# A nanobody on the helices and loop of a DUF4286 protein

The surface covered by this nanobody was mostly helical. One helix ended in a short loop with exposed backbone, and a second helical stretch lay alongside, mixing nonpolar side chains with acidic ones. The target was a DUF4286 domain-containing protein from Cytophagales. All structures and outcomes here were predicted by computation, and none was measured in an experiment.

Target sequence: MILYNVTSSIEPEIADEWLVFMRETHMPEVMATGFFIRSQLCRLLDEEEGGITYAAQYYCTSLEQLEEYQRVCAPGLRTDLEIRFPGQYVSFRTVLEVVE

Starting nanobody: QVQLQESGGGLVQPGGSLRLSCAASGFRFSVFYMSWVRQAPGEGREWVSGIRAPGGSTDYADSVKGRFTIARDNVKNTLYLLMDSLKSDDTAVYYCAKPNGAGLYVTSDTDASWGQGTQVTVSS

The two are predicted to dock like this:
């Protein structure tokens, strides 16, 4: 099992709107590509003052499927998010193997 | 807005072949899982086949494996269903569907965007 983890630091002024867009539009569209079997959105606790950070987490069955998603689907979906919130968040992506 | 328009249905004899098409617009067709779902008279919807974006896998209901082939053309934004060895049990309205993210094997009106359907009738 592969966990595709996208951690995003969000400007406070747009964080509520960003959360709604993630839950109602972006993450459903990522799931609708068919490459992931489950997803969840987590908020980072225990941050420095004023920090608002979320982790969007997607599970897939193989690294090969994730690589295909990243080649075919991810550029357009990232662009859609960037157009909606230009310059208002930064993201880090990590790829994890679930060892349990 | 998502738009899906099916075509290519018709009357065919048992053992015959048809090719269905679904023209898609209003969304980034090339990145989404797409499926065919059918509804026979007086019955519920039955998921038939699905396909991931180019380089992805295809899936088929057991009732159509080996007889139907799903395909897509991401340049023309068109989904296809190639149906061979048709039987009377294949008589149905065939719908093109884009899942909304709640699941891939959609049959409910609220779980996908749907086309209007195209009628396939298999009779001697």
């Amino acid at each position: 099992m592969i966990l595709y983890n996208v951690t995003s630091s969000i400007e406070p002024e747009i964080a509520d709107e960003w959360l709604v867009f993630m839950r109602e539009t972006h993450m459903p569209e990522v799931m609708a590509t068919g490459f992931f079997i489950r997803s969840q959105l987590c908020r980072l606790l225990d941050e420095e003052e004023g920090g608002i950070t979320y982790a969007a987490q997607y599970y897939c069955t193989s690294l090969e499927q994730l690589e295909e998603y990243q080649r075919v689907c991810a550029p357009g979906l990232r662009t859609d998010l960037e157009i909606r919130f230009p310059g208002q968040y930064v993201s880090f992506r990590t790829v994890l193997e679930v060892v349990e | 807005q998502v738009q899906l328009q099916e075509s290519g249905g018709g009357l065919v004899q048992p053992g015959g072949s048809l090719r269905l098409s679904c023209a898609a617009s209003g969304f980034r067709f090339s990145v989404f899982y797409m499926s065919w779902v059918r509804q026979a008279p007086g019955e519920g919807r039955e998921w038939v086949s699905g396909i991931r974006a180019p380089g992805g896998s295809t899936d088929y209901a057991d009732s159509v494996k080996g007889r139907f082939t799903i395909a897509r053309d991401n340049v023309k934004n068109t989904l296809y269903l190639l149906m061979d060895s048709l039987k009377s049990d294949d008589t149905a309205v065939y719908y093109c569907a884009k899942p909304n993210g709640a699941g891939l094997y959609v049959t409910s009106d609220t779980d996908a965007s749907w086309g209007q359907g195209t009628q396939v009738t298999v009779s001697s």

Numbering runs sequentially along each chain and follows no antibody scheme. Each mutant was made from the working design, the best one up to that point, and compared with it.

## The helical face and its borders

R28K, in the binder's first recognition loop (CDR1), ranked worse. R28 had formed a salt bridge with target D80 while lying against target G76 and hydrogen bonding to its backbone. The mutant could not be placed reliably. Lysine keeps the charge, so arginine's longer reach and broad hydrogen-bonding head probably mattered.

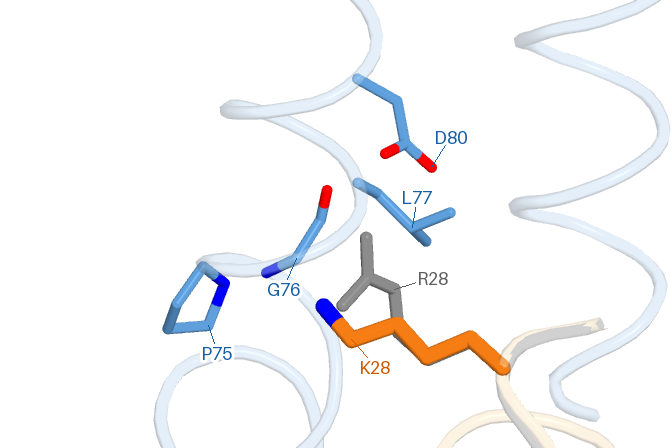
R28K laid onto the earlier pose near target G76 and D80, with the old side chain in gray, the new one in orange and target residues in blue. These views use one predicted model apiece and draw its polar contacts as dashes; the text follows the consensus of the predictions, so the two can differ.

In CDR2, G55Y was predicted to impair binding. The glycine had only grazed target E68, and with tyrosine the binding geometry became uncertain. The loop may have needed glycine's small size or backbone freedom.

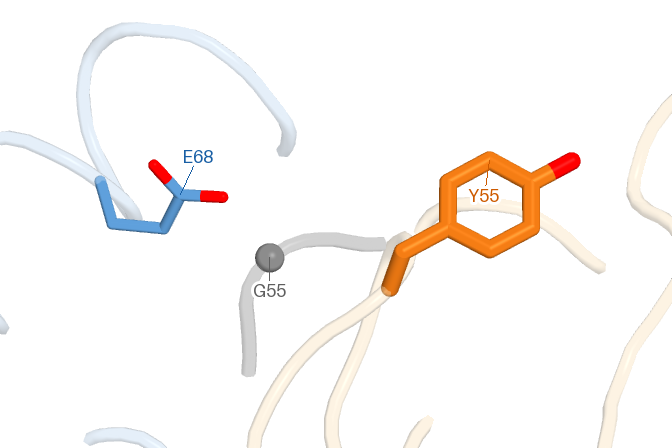
G55Y overlaid on the earlier pose, beside target E68.

The CDR3 change G101L ranked far worse. G101 had sat just within reach of target P28, M31 and A32. No dependable complex emerged with leucine, whose branched side chain may have crowded the end of that helix.

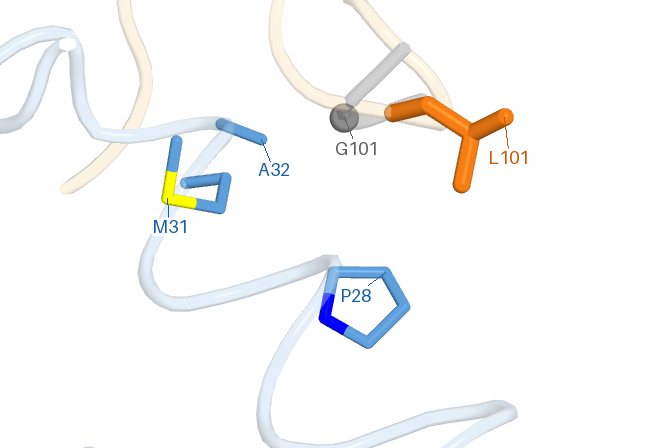
G101L superimposed on the earlier pose, with target P28, M31 and A32.

V31R, in CDR1, was predicted to be harmless but no improvement, and it was not kept. Valine's packing against target C73 gave way to a salt bridge with target D80, and the nanobody shifted. Binder R28 gained a salt bridge to target E29, and binder A53 gained packing and a backbone hydrogen bond with target T33. Meanwhile, R28 lost its packing on target G76, and binder F32 came away from target E29 and T33. The gains and losses apparently cancelled.

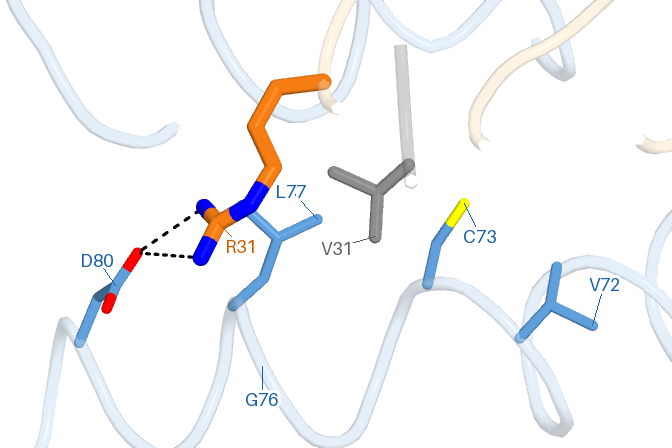
V31R with target C73, L77 and D80.

## The target's short loop and nearby helix contacts

R52T, in CDR2, was expected to hurt. Arginine had rested against target G34 and F35 and donated a hydrogen bond to the G34 backbone. Threonine was probably too short to do the same, although the mutant's placement was too uncertain to show this.

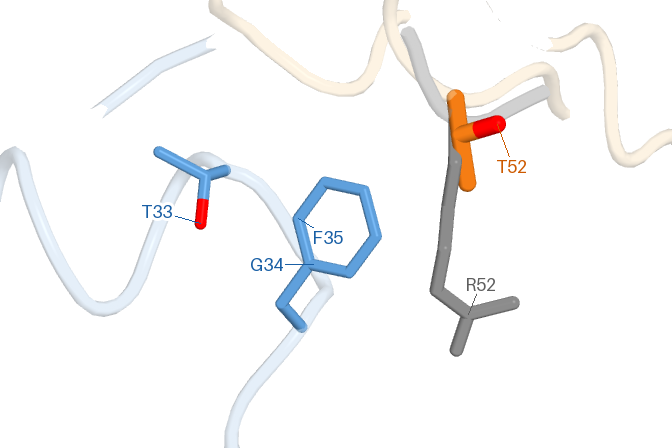
R52T next to target T33, G34 and F35.

At the same position, R52E ranked far worse and yielded no trustworthy pose. Glutamate cannot donate the hydrogen bond that arginine had made to target G34. Its negative charge would also suit backbone carbonyl oxygens poorly, which may explain why it cost more than threonine.

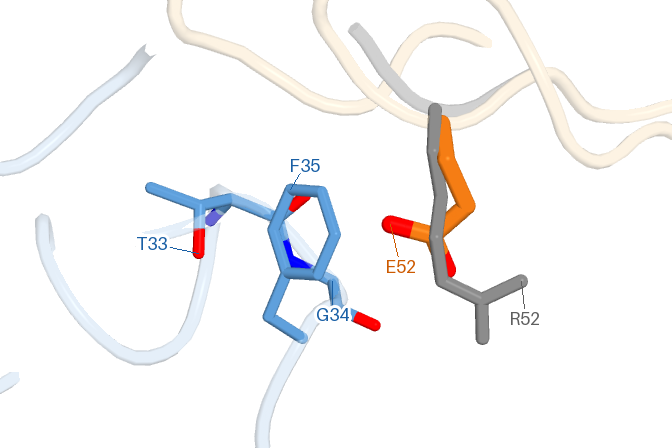
R52E laid onto the earlier pose, facing target T33, G34 and F35.

G55K was predicted to be very harmful. A lysine near target E68, which the glycine had barely reached, might look like a ready salt bridge, but the mutant had no well-defined position on the target. Together with the tyrosine result, this suggested that the CDR2 loop had trouble accepting a large side chain here.

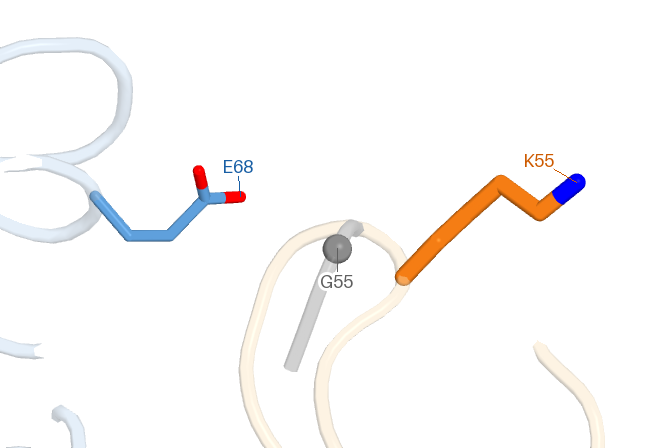
G55K overlaid on the earlier pose, near target E68.

N100P, in CDR3, was expected to hurt badly. Asparagine had made only glancing contact with target P28 and A32, yet its replacement left the binding mode unresolved. Proline restricts the backbone and removes an amide hydrogen, so it may have distorted the loop.

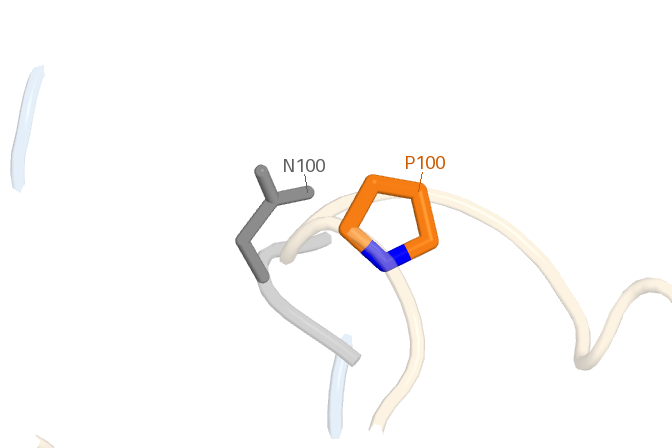
N100P, with no target residue close enough to be drawn.

## The nonpolar patch and the neighboring loop

V31I ranked far better and became the working design. Valine had packed against target C73, and isoleucine kept that contact while extending to target L77. One extra carbon on a similarly branched side chain seemed to let CDR1 cover this nonpolar patch more fully.

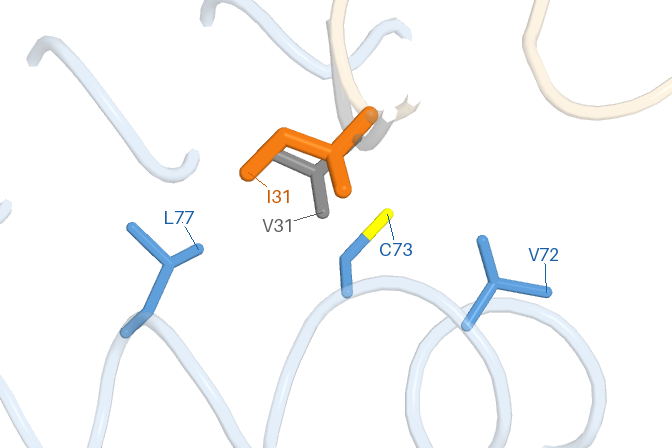
V31I beside target V72, C73 and L77.

R52K was predicted to improve binding and was carried forward with I31. Lysine preserved the packing against target G34 and F35, but traded the hydrogen bond to the G34 backbone for one to target Q65. Unlike threonine or glutamate, it offered a long stem and a positive tip, which were probably the features this site favored.

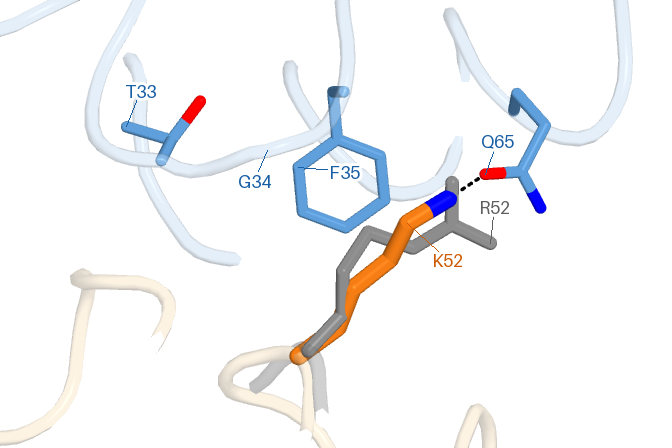
R52K with target G34, F35 and Q65.

The CDR1 pair I31L/F32W ranked far worse. I31 had covered target C73 and L77, while F32 had lain across target E29, A32 and T33. The double mutant could not be positioned with confidence. Leucine branches at a different point and tryptophan has a larger ring system, so either or both could have spoiled the fit.

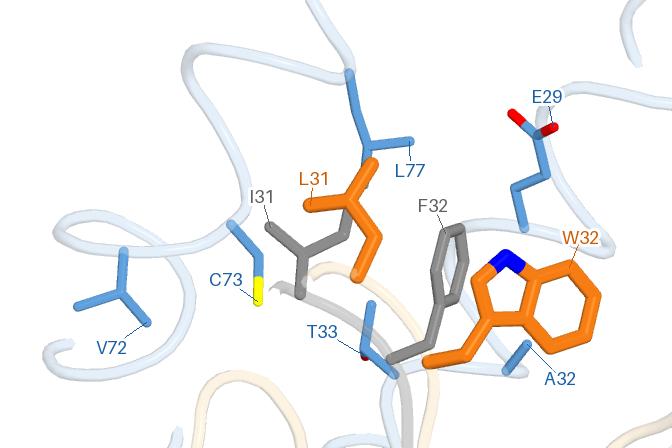
I31L/F32W among target E29, A32, T33, C73 and L77.

Y33A, also in CDR1, was predicted to impair binding severely. The backbone hydrogen bond to target A32 survived, but the packing that tyrosine made against target G34 in the working design disappeared. Binder L104 also lost its packing on G34, as did binder R28 on target G76. A new hydrogen bond from binder S57 to target Q65 evidently did not compensate. The ring may have supported the surrounding interface as well as making its own contact.

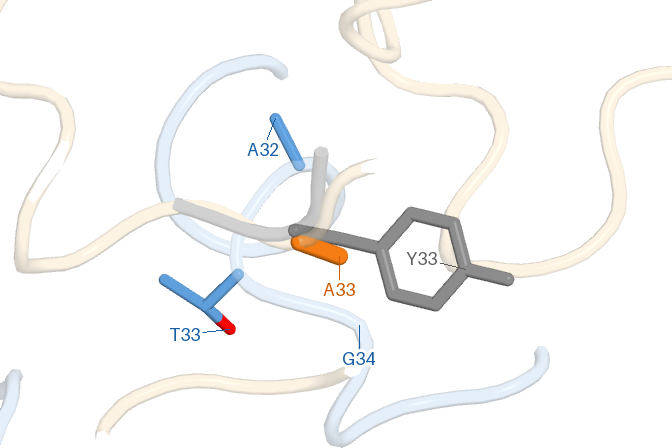
Y33A alongside target A32, T33 and G34.

In CDR2, K52R/G56N ranked better and became the working design. The restored arginine gave up the bond to target Q65 and regained the one to the target G34 backbone, still packing against G34 and F35. Binder position 56 made no lasting target contact as either glycine or asparagine. This mutant differed from the earlier V31I design only by G56N and stood above it in the ranking, which pointed to asparagine as helpful. The contacts did not explain why.

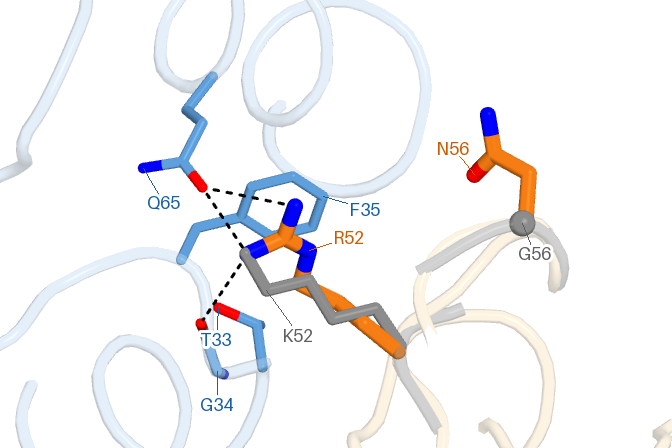
K52R/G56N with target G34, F35 and Q65.

## Where the binder's loops met the helices

I31L/G101M was expected to hurt greatly. Leucine still reached target C73 and L77. Methionine brushed target M31 and A32, as glycine had, but no longer P28. Elsewhere, binder A102 gained packing on target M31, and binder R28 lost it on target G76. These modest differences did not account for so large a drop, and the effects of the two changes could not be separated.

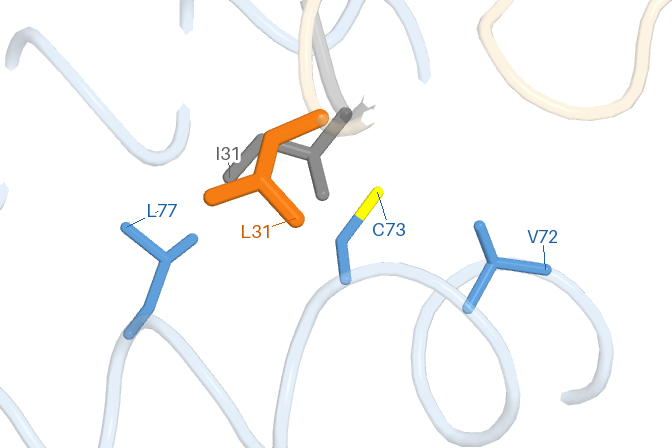
I31L near target V72, C73 and L77.

The CDR3 mutant P99R ranked worse. Proline had sat against target A32, whereas arginine only skimmed target M31, A32 and G34. Added packing of binder P54 on target V72 and binder A102 on target M31 was apparently not enough. The compact proline ring may have both fitted the small alanine and steadied CDR3.

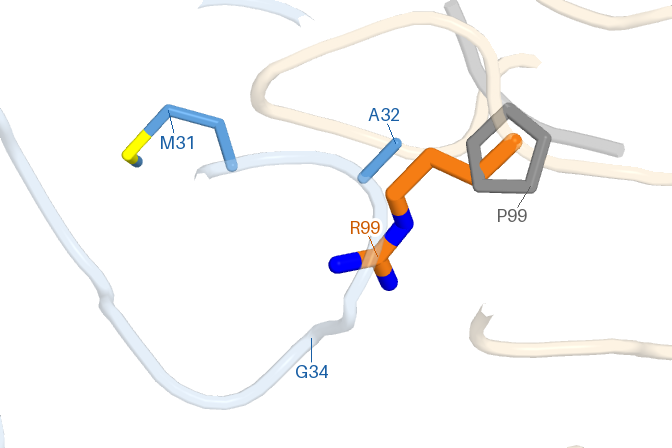
P99R beside target M31, A32 and G34.

I31E/Y33N was predicted to be highly harmful, and no reliable arrangement of the complex was found. Glutamate put a charge where isoleucine had covered target C73 and L77. Asparagine replaced the tyrosine that had lain on target G34 and bonded through its backbone to target A32. Both changes removed nonpolar surface, and either could have driven the result.

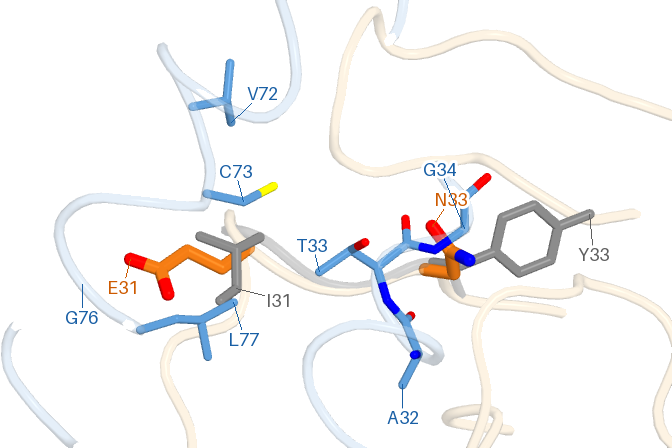
I31E/Y33N laid onto the earlier pose, with target A32, G34, C73 and L77.

A53K, in CDR2, ranked far worse. Alanine had lightly touched target F35 and V72, and the lysine mutant had no convincing placement. A long, charged side chain was probably hard to accommodate beside these nonpolar residues.

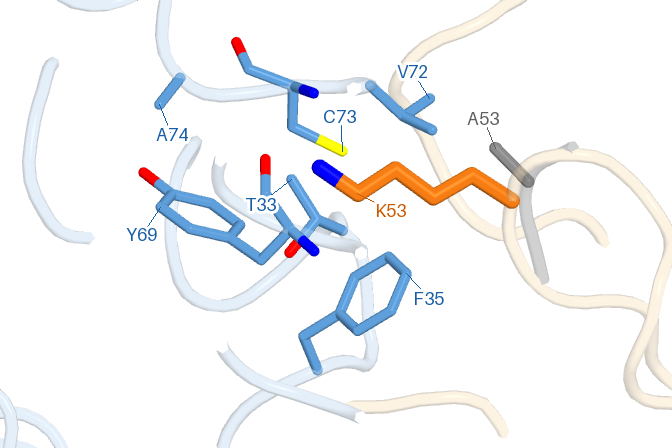
A53K superimposed on the earlier pose, near target F35, Y69 and V72.

Y33H was predicted to impair binding sharply. Tyrosine had supplied packing on target G34 and a backbone hydrogen bond to target A32, and the histidine model was too uncertain to show whether either remained. Histidine is aromatic but smaller and more polar. Together with Y33A, this suggested that the position needed something like tyrosine's size and packing surface.

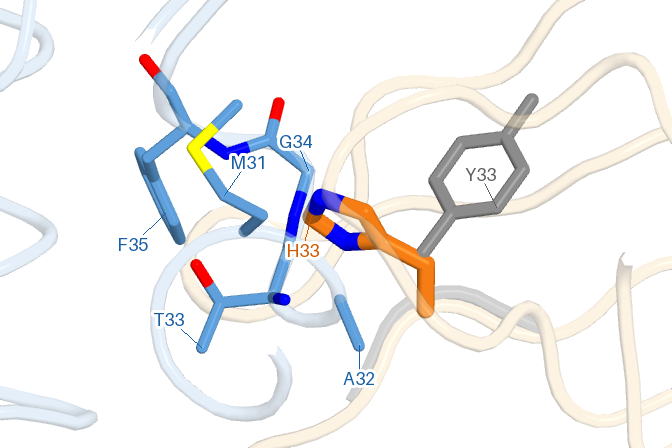
Y33H overlaid on the earlier pose, with target A32, T33 and G34.

## The interface as a whole

The best design overall was V31I/G56N, with arginine back at position 52. It ranked far better than the starting nanobody, and its interface was predicted with confidence.

Final nanobody: QVQLQESGGGLVQPGGSLRLSCAASGFRFSIFYMSWVRQAPGEGREWVSGIRAPGNSTDYADSVKGRFTIARDNVKNTLYLLMDSLKSDDTAVYYCAKPNGAGLYVTSDTDASWGQGTQVTVSS

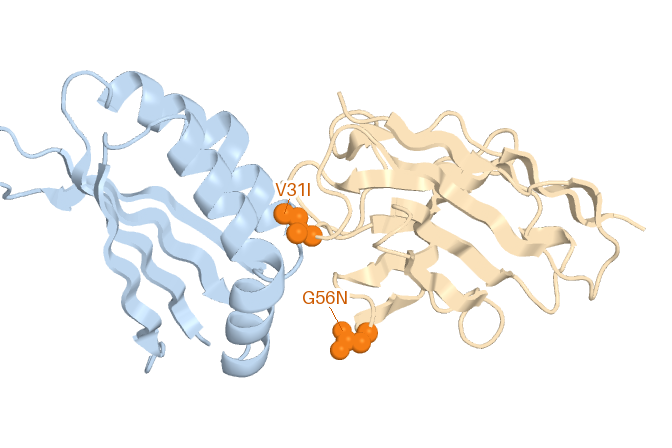
The whole final complex, with the target in pale blue, the binder in pale orange and the side chains that differ from the start as orange spheres.

The predictions favored a binder whose CDR1 spanned both helical stretches. Arginine at 28 paired with target D80 and lay on target G76, isoleucine at 31 covered target C73 and L77, and phenylalanine at 32 rested on target E29, A32 and T33. Around the target's G34 loop, they favored tyrosine at binder position 33 and a long, positive side chain, arginine or lysine, at 52. From CDR3, P99 packed on target A32 and L104 on target G34. Asparagine at binder position 56 appeared useful alongside R52, despite having no steady contact with the target.

The predictions argued against large side chains at binder A53, G55 and G101, even though these residues scarcely met the target. They also disfavored lysine at 28, smaller residues at 33, short or acidic ones at 52, arginine at 99 and proline at 100. On this surface, a slightly fuller nonpolar contact was predicted to do more for binding than any added charge that was tried.